The target is RlpA, a probable endolytic peptidoglycan transglycosylase from bacteria. Its binding site spans an alanine-rich helix, neighbouring strands bearing several arginines, and the surrounding loops.

Target sequence: MASGTCGASYYAEGRMTASGERFNPSAMTAAHKTLPLGSRVRVTNPRNGDSVTVRINDRGPYVGGRCLDLSRAAFAAIGDIGAGVMRVKYEVLAR

Starting nanobody sequence: QWQLVESGGGLVQAGGSLRLSCTASGFTVSRRVMGWYRQTAGNEREWVAFITRRGTTNYADSVKGRFTISRDNAKNTVYLQMNSLKPEDTAVYYCATYSDLPPEGEGDFIYWGQGTPVTVSS

Structure prediction before any mutation:
Amino acid sequence: MASGTCGASYYAEGRMTASGERFNPSAMTAAHKTLPLGSRVRVTNPRNGDSVTVRINDRGPYVGGRCLDLSRAAFAAIGDIGAGVMRVKYEVLAR
Amino acid sequence: QWQLVESGGGLVQAGGSLRLSCTASGFTVSRRVMGWYRQTAGNEREWVAFITRRGTTNYADSVKGRFTISRDNAKNTVYLQMNSLKPEDTAVYYCATYSDLPPEGEGDFIYWGQGTPVTVSS
């Protein structure tokens, strides 16, 4: 199972995700470059210990240093929306 | 068994206020992220506010400055104070939390209450 740390941000807006879903900023979802669509990932903010589990339903981000773009709701559950980005720990969950 | 019970909804005129309550059982609200979602007819549920374990609050842009989420740990209860209500705030409001583990069955990792309807008339 993959795990690590990376930078995370959140979607400003969106249309159709790579999985064919309409983007929903209120759902607990995320984008990742290569994880299989449908993967479940526990994302933890190490500064406060809060975590959220997201479903990968989209591709990206394609910016160095970031590996996850969270839905707005997922980011808001564990971080400060006003900060815009945060370092996270992630763990891909078994199916 | 986790349970979330919302209350405090009702009919109110625009410009008015309501306070929603959500009492949890089966878990401690201060040990989890707690929040509020709302749903209008024909639409998906939309995030409204979260309060984190350490008390940080985050709000959707549409409610920021008008709504305040808070909690009373002694009563294991989360509140949503809604001021300056607009007809656009009309929705069924759901208290929510999420699990670090997959929920029973398939789907999202958020647990919901049954909802409390709020109607804001002009």

Every structure and binding outcome here is computed rather than measured. Numbering runs sequentially along each chain instead of following an antibody scheme, and residues belong to the binder unless marked as the target's. Each variant is built from the running best, initially the starting nanobody, and compared with it.

What follows from N to L at position 58 and Y to R at position 59, in CDR2? N58 hydrogen-bonds to the backbone of target A76, G79 and I81, while Y59 has no steady contact.

Prediction: Binding is far weaker, with no reliable pose. Leucine cannot make asparagine's side-chain hydrogen bonds, a likely cause, although R59 may contribute.

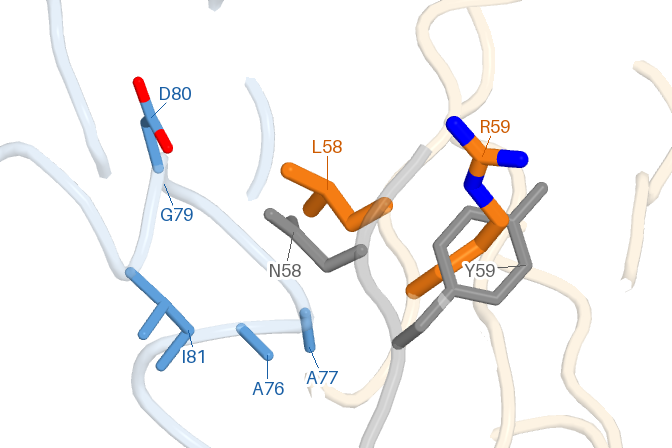
N to L at position 58 and Y to R at position 59 appear by target A76, G79 and I81, with old side chains gray, new ones orange and target residues blue. Dashes in these pictures mark polar contacts in a single prediction; the description keeps to bonds found in a majority of the models.

How does CDR3 take Y to D at position 98 and S to D at position 99? Y98 rests against target S51 and V52, and S99 has no lasting partner.

Prediction: Binding becomes much weaker, and the placement is uncertain. Position 98 may be too enclosed for a charge, especially near the target's acidic D50.

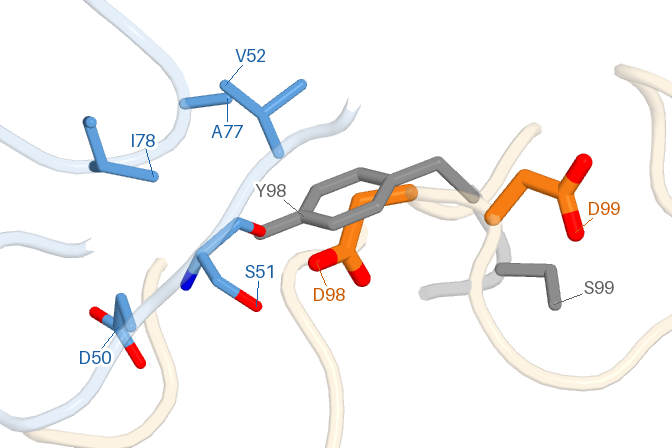
Y to D at position 98 and S to D at position 99 are overlaid on the earlier pose by target D50, S51 and V52.

Does T to S at position 52 matter? This CDR2 threonine grazes target D50 and A77.

Prediction: Binding is about the same. S52 still grazes target D50, and R54 gains a hydrogen bond to the backbone of target N48. The missing methyl group seems dispensable here.

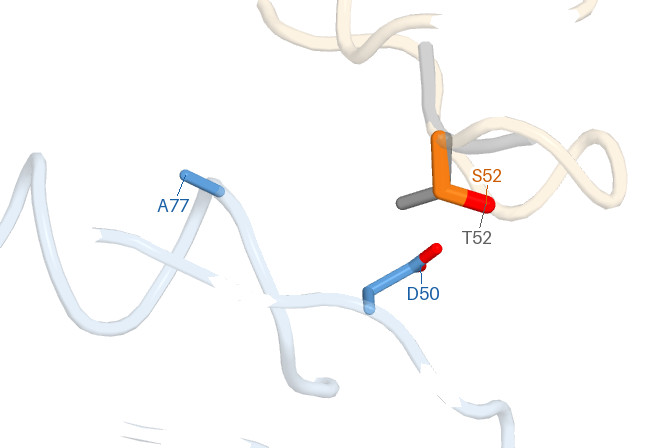
T to S at position 52 appears beside target D50 and A77.

What about D to L at position 100 and F to N at position 109, both in CDR3? D100 hydrogen-bonds to target S51, and F109 lies against target R40 and T53.

Prediction: Binding hardly changes. L100 leans on target S51 and bonds through its backbone to target R42, while N109 only skims target T53. Gain and loss may cancel.

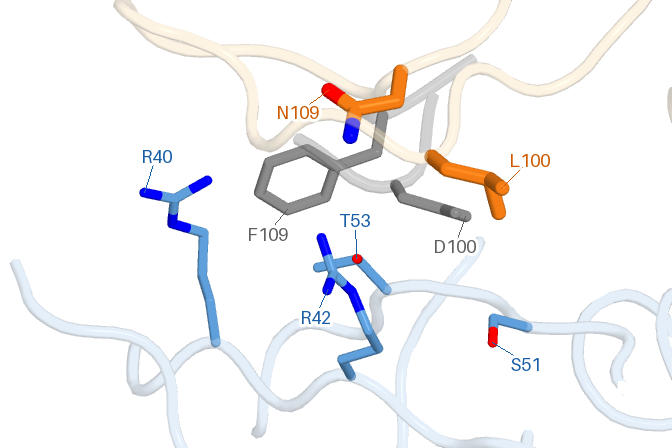
D to L at position 100 and F to N at position 109 appear with target R40, R42, S51 and T53.

What comes of D to G at position 100 and L to Y at position 101? D100 bonds to target S51, and L101 brushes target R42.

Prediction: Binding is stronger, and this variant becomes the running best. Y101 lies against target R42, P102 meets target T53, and the E106 backbone bonds to target R40, while F109 and I110 lose contacts. Glycine, itself in faint contact, may let CDR3 resettle, but neither mutation is tested alone.

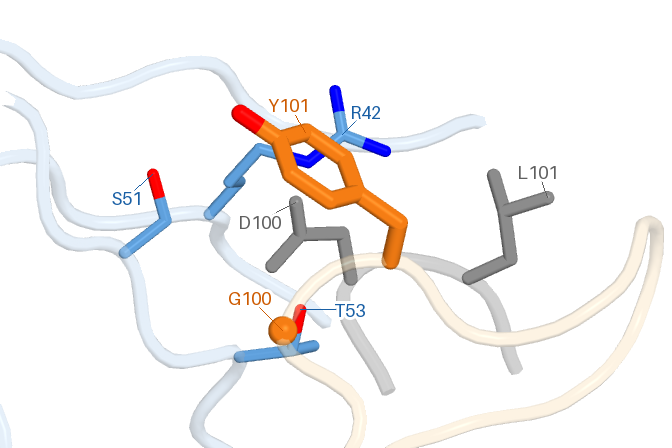
D to G at position 100 and L to Y at position 101 appear with target R42, S51 and T53.

How do V to S at position 33 and R to T at position 54 fare? V33, in CDR1, touches target A77, and R54, in CDR2, touches target N48.

Prediction: The pair gives stronger binding and is carried forward. S33 hydrogen-bonds to the backbone of target A77, the backbones of S33 and R53 bond to target D50, and T52 meets target I78. T54 keeps the contact with target N48. A small hydroxyl at 33 plausibly allows a closer polar fit, though T54 may share the credit.

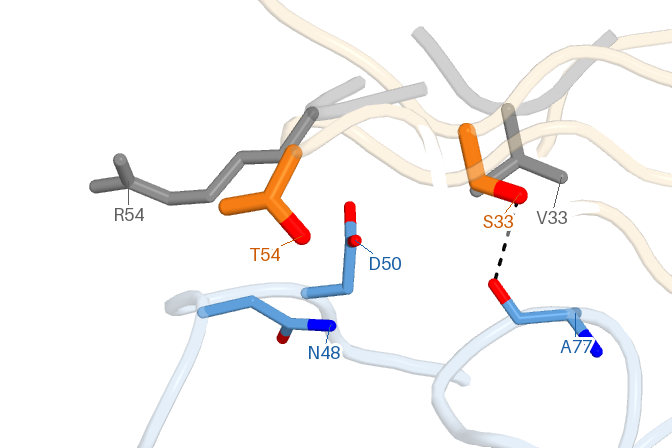
V to S at position 33 and R to T at position 54 appear with target N48, D50 and A77.

What happens with S to N at position 99 and Y to R at position 101? S99 has no steady partner, and Y101 lies against target R42.

Prediction: Binding stays level. Neither new residue holds a contact, suggesting that the tyrosine ring is not essential.

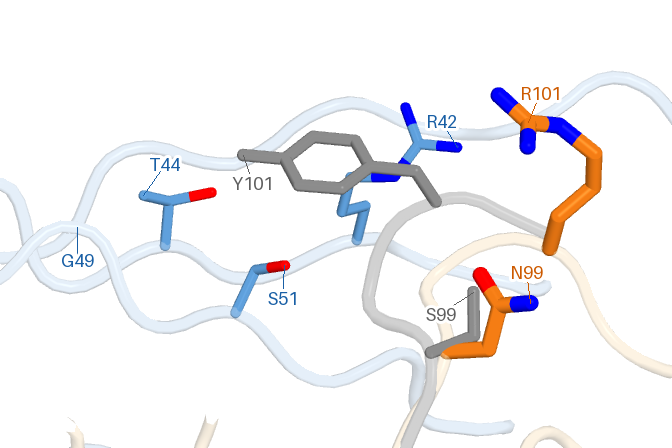
S to N at position 99 and Y to R at position 101 appear near target R42 and S51.

What is the effect of S to K at position 33 and N to R at position 58? S33 bonds to target D50 and A77, and N58 to the backbone of target A76, G79 and I81.

Prediction: Far weaker binding results, without a dependable pose. Long, charged side chains probably cannot fit where short ones reach the target backbone, but either mutation could be responsible.

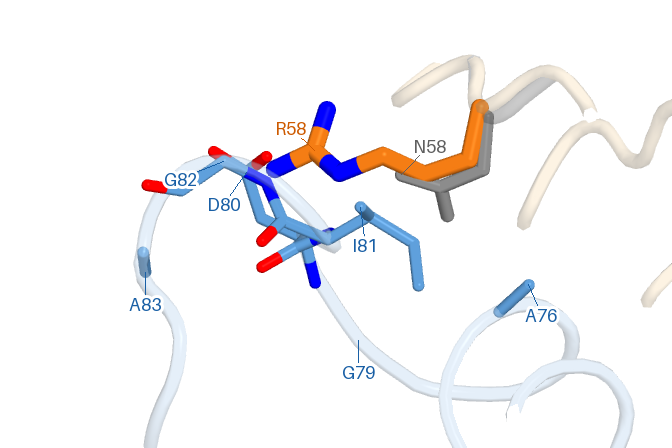
N to R at position 58 is overlaid on the earlier pose by target A76, G79 and I81.

How about G to P at position 100 and Y to L at position 101? In the running best both engage target R42, G100 through a backbone hydrogen bond.

Prediction: There is little change in binding. P100 keeps that bond, and L101 only brushes target R42. Since rigid proline serves too, backbone placement may matter more than flexibility.

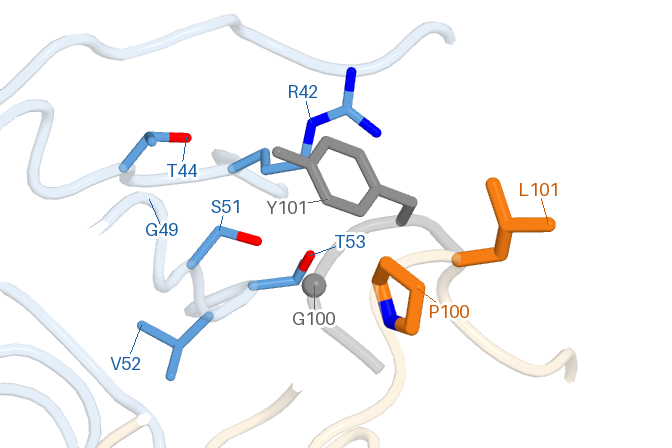
G to P at position 100 and Y to L at position 101 appear near target R42, S51 and T53.

What do T to E at position 56 and G to L at position 105 do? T56, in CDR2, sits against target D80, while G105, in CDR3, has no steady contact.

Prediction: They make binding weaker. E56 hydrogen-bonds to target N48 instead, and L105 finds no partner. Repulsion from target D80 is plausible, as is an effect of leucine on loop shape.

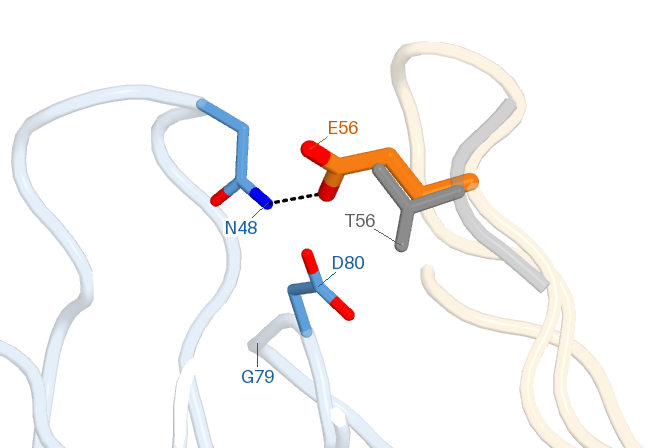
T to E at position 56 appears with target N48, G79 and D80.

Do T to N at position 54 and P to I at position 102 shift anything? T54 touches target N48, and P102 rests on target T53.

Prediction: Binding is essentially unchanged. N54 preserves its contact, while I102 skims target R40 and T53. Both positions seem tolerant.

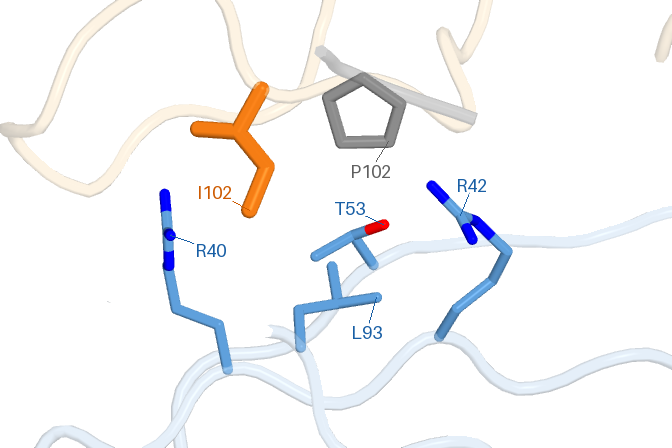
P to I at position 102 appears near target R40, R42 and T53.

What follows from N to I at position 58 and D to Q at position 108? N58 bonds to the backbone of target A76, G79 and I81, and D108, in CDR3, grazes target M28.

Prediction: Binding is much weaker, and no convincing pose emerges. Isoleucine lacks the amide that suits this exposed backbone. Every replacement of N58 points the same way, though each has a companion mutation.

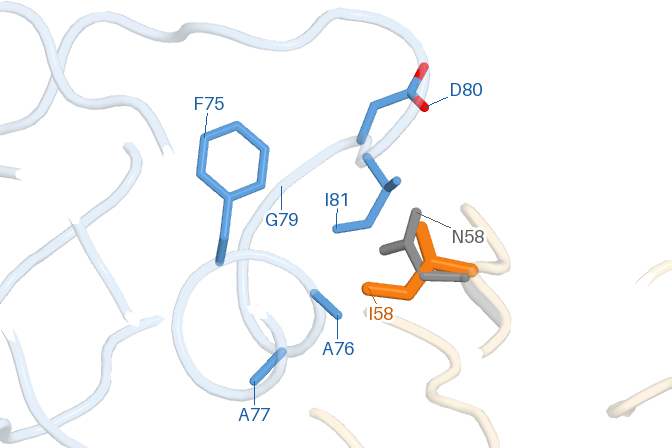
N to I at position 58 is overlaid on the earlier pose by target A76, G79 and I81.

And S to R at position 33 with D to T at position 108? S33 bonds to target D50 and A77, while D108 lightly touches target M28.

Prediction: Binding is far weaker, and the nanobody cannot be placed reliably. Arginine, like lysine, probably crowds position 33, although losing D108 may also matter.

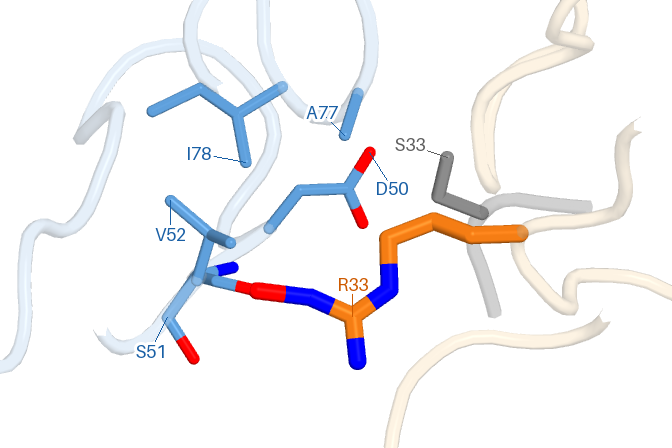
S to R at position 33 appears with target D50, A77 and I78.

What results from T to V at position 56 and G to E at position 107? T56 contacts target D80, and G107, in CDR3, brushes target R40.

Prediction: Binding holds steady. V56 keeps its contact, E107 forms a salt bridge with target R55, and the P102 backbone bonds to target R40. Valine probably suits by matching threonine's shape without adding charge. The contacts do not explain why the new bonds bring no gain.

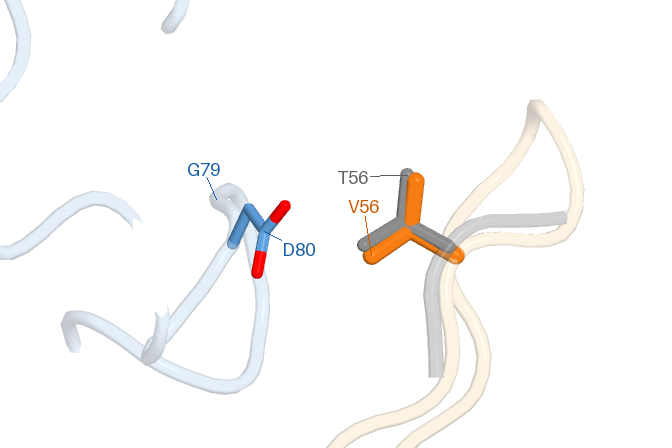
T to V at position 56 appears beside target G79 and D80.

What does S to D at position 99 do alone? S99 has no regular target contact.

Prediction: Binding is much the same, with D99 just reaching target T53. This points to D98 as the cause of the earlier loss with paired aspartates, although the surrounding design has since changed.

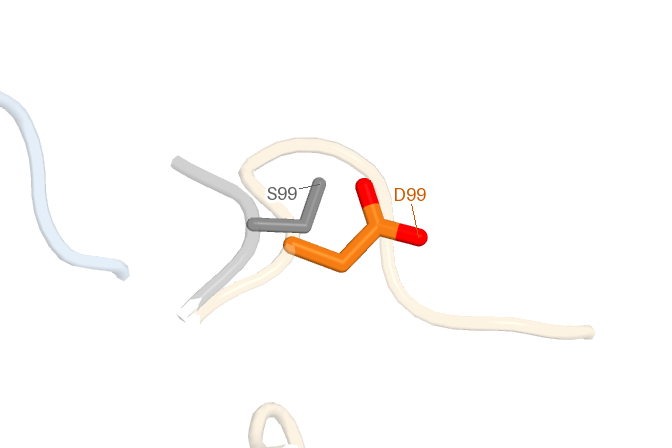
S to D at position 99 appears with no target residue close enough to draw.

How do P to L at position 102 and E to G at position 106 fare? P102 rests on target T53, and E106 now has no steady partner.

Prediction: No real difference in binding appears. Neither new residue holds a contact, so these CDR3 side chains probably contribute little.

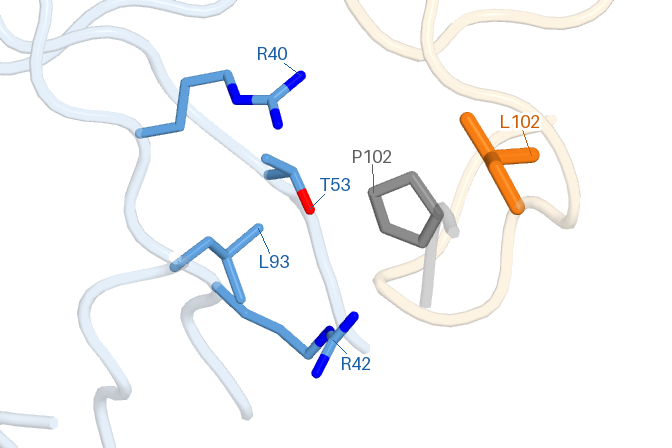
P to L at position 102 appears near target R40, R42 and T53.

What about Y to T at position 98? In the running best, Y98 lies against target M28 and V52.

Prediction: Binding is far stronger, making this the new running best. T98 stays against target V52 and adds a hydrogen bond to the backbone of target S51, while F50 loses contact with target A73. Threonine appears to fit this strand, offering a hydroxyl for its backbone and a methyl for its valine, without the bulk of a ring.

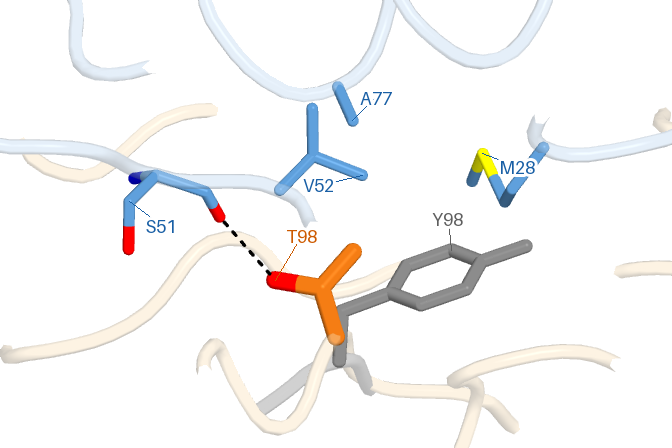
Y to T at position 98 appears with target M28, S51 and V52.

What comes of F to L at position 50 and T to H at position 54? F50, in CDR2, covers target M28, A76 and A77, and T54 touches target N48.

Prediction: Binding turns weaker. L50 touches target A73, A76 and A77 but misses target M28, while H54 stays on target N48. Target D50 gains a hydrogen bond from T52 and a salt bridge with R53 but loses its bonds to the S33 and R53 backbones, and T98 loses its bond to target S51. The smaller leucine may shift the whole fit, though histidine could contribute.

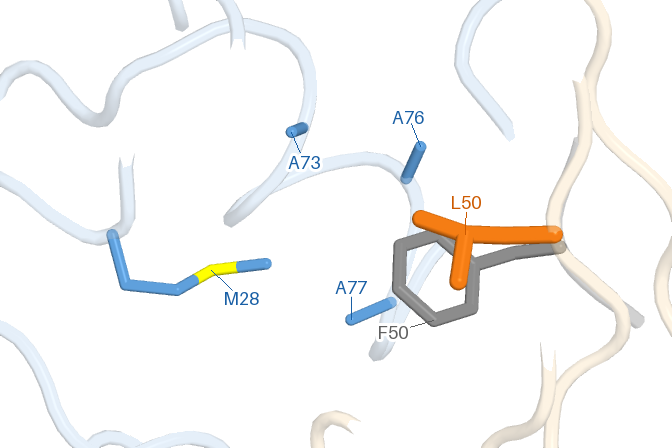
F to L at position 50 appears with target M28, A73, A76 and A77.

What happens with R to N at position 32 and T to Y at position 98? R32, in CDR1, grazes target D50, while T98 bonds to target S51 and touches target V52.

Prediction: Much weaker binding follows. N32 still grazes target D50, but Y98 moves against target M28 and A77 without the hydrogen bond. F50 regains target A73, and F109 loses target V54. Undoing the threonine mutation is the likely cause, given its large effect alone.

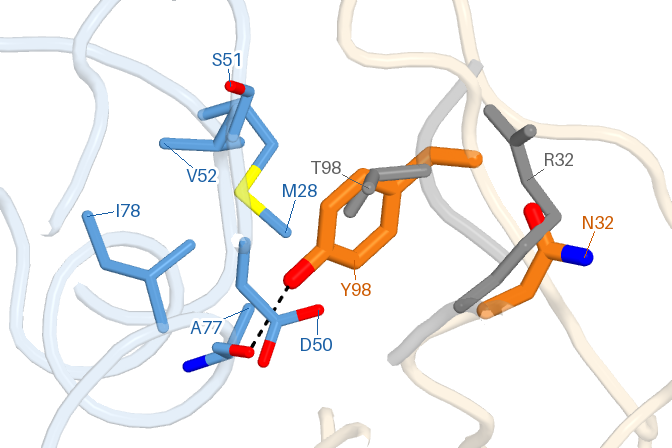
R to N at position 32 and T to Y at position 98 appear with target M28, D50, S51 and V52.

The overall best is the variant that introduces T98, which also carries S33, T54, G100 and Y101. Its predicted binding is far stronger than the starting nanobody's, and its interface is modelled with confidence.

Final sequence: QWQLVESGGGLVQAGGSLRLSCTASGFTVSRRSMGWYRQTAGNEREWVAFITRTGTTNYADSVKGRFTISRDNAKNTVYLQMNSLKPEDTAVYYCATTSGYPPEGEGDFIYWGQGTPVTVSS

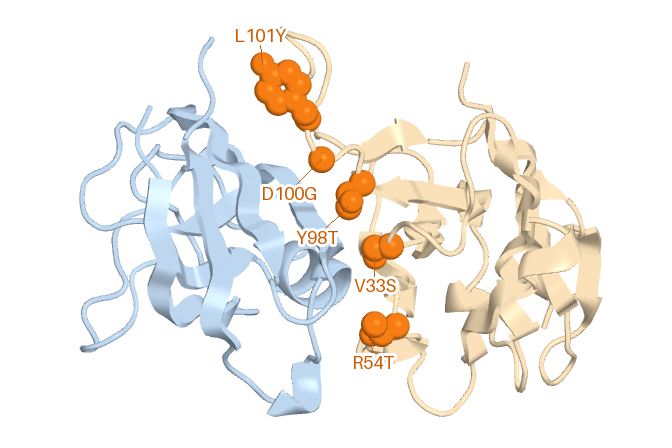
The whole final complex shows the target in pale blue and the binder in pale orange, with side chains that differ from the start as orange spheres.

Against this target, the predictions favor short, neutral, polar side chains that reach exposed backbone: T98 for target S51, S33 for target A77, and N58 for target A76, G79 and I81. Only the effect of T98 is isolated by a single mutation. They also favor keeping aromatic F50 over target M28 and the helix alanines, with glycine or proline at 100 presenting backbone to target R42. Framework residues Y37, E44, W47 and D61 engage the target around N24, S26 and R72, but are never varied. Positions 99, 101 and 102 accept varied chemistry. The changes to avoid, judging mostly from paired mutations, are long basic residues at 33, hydrophobic or basic replacements at 58, aspartate or a return to tyrosine at 98, glutamate at 56 beside target D80, and loss of the ring at 50.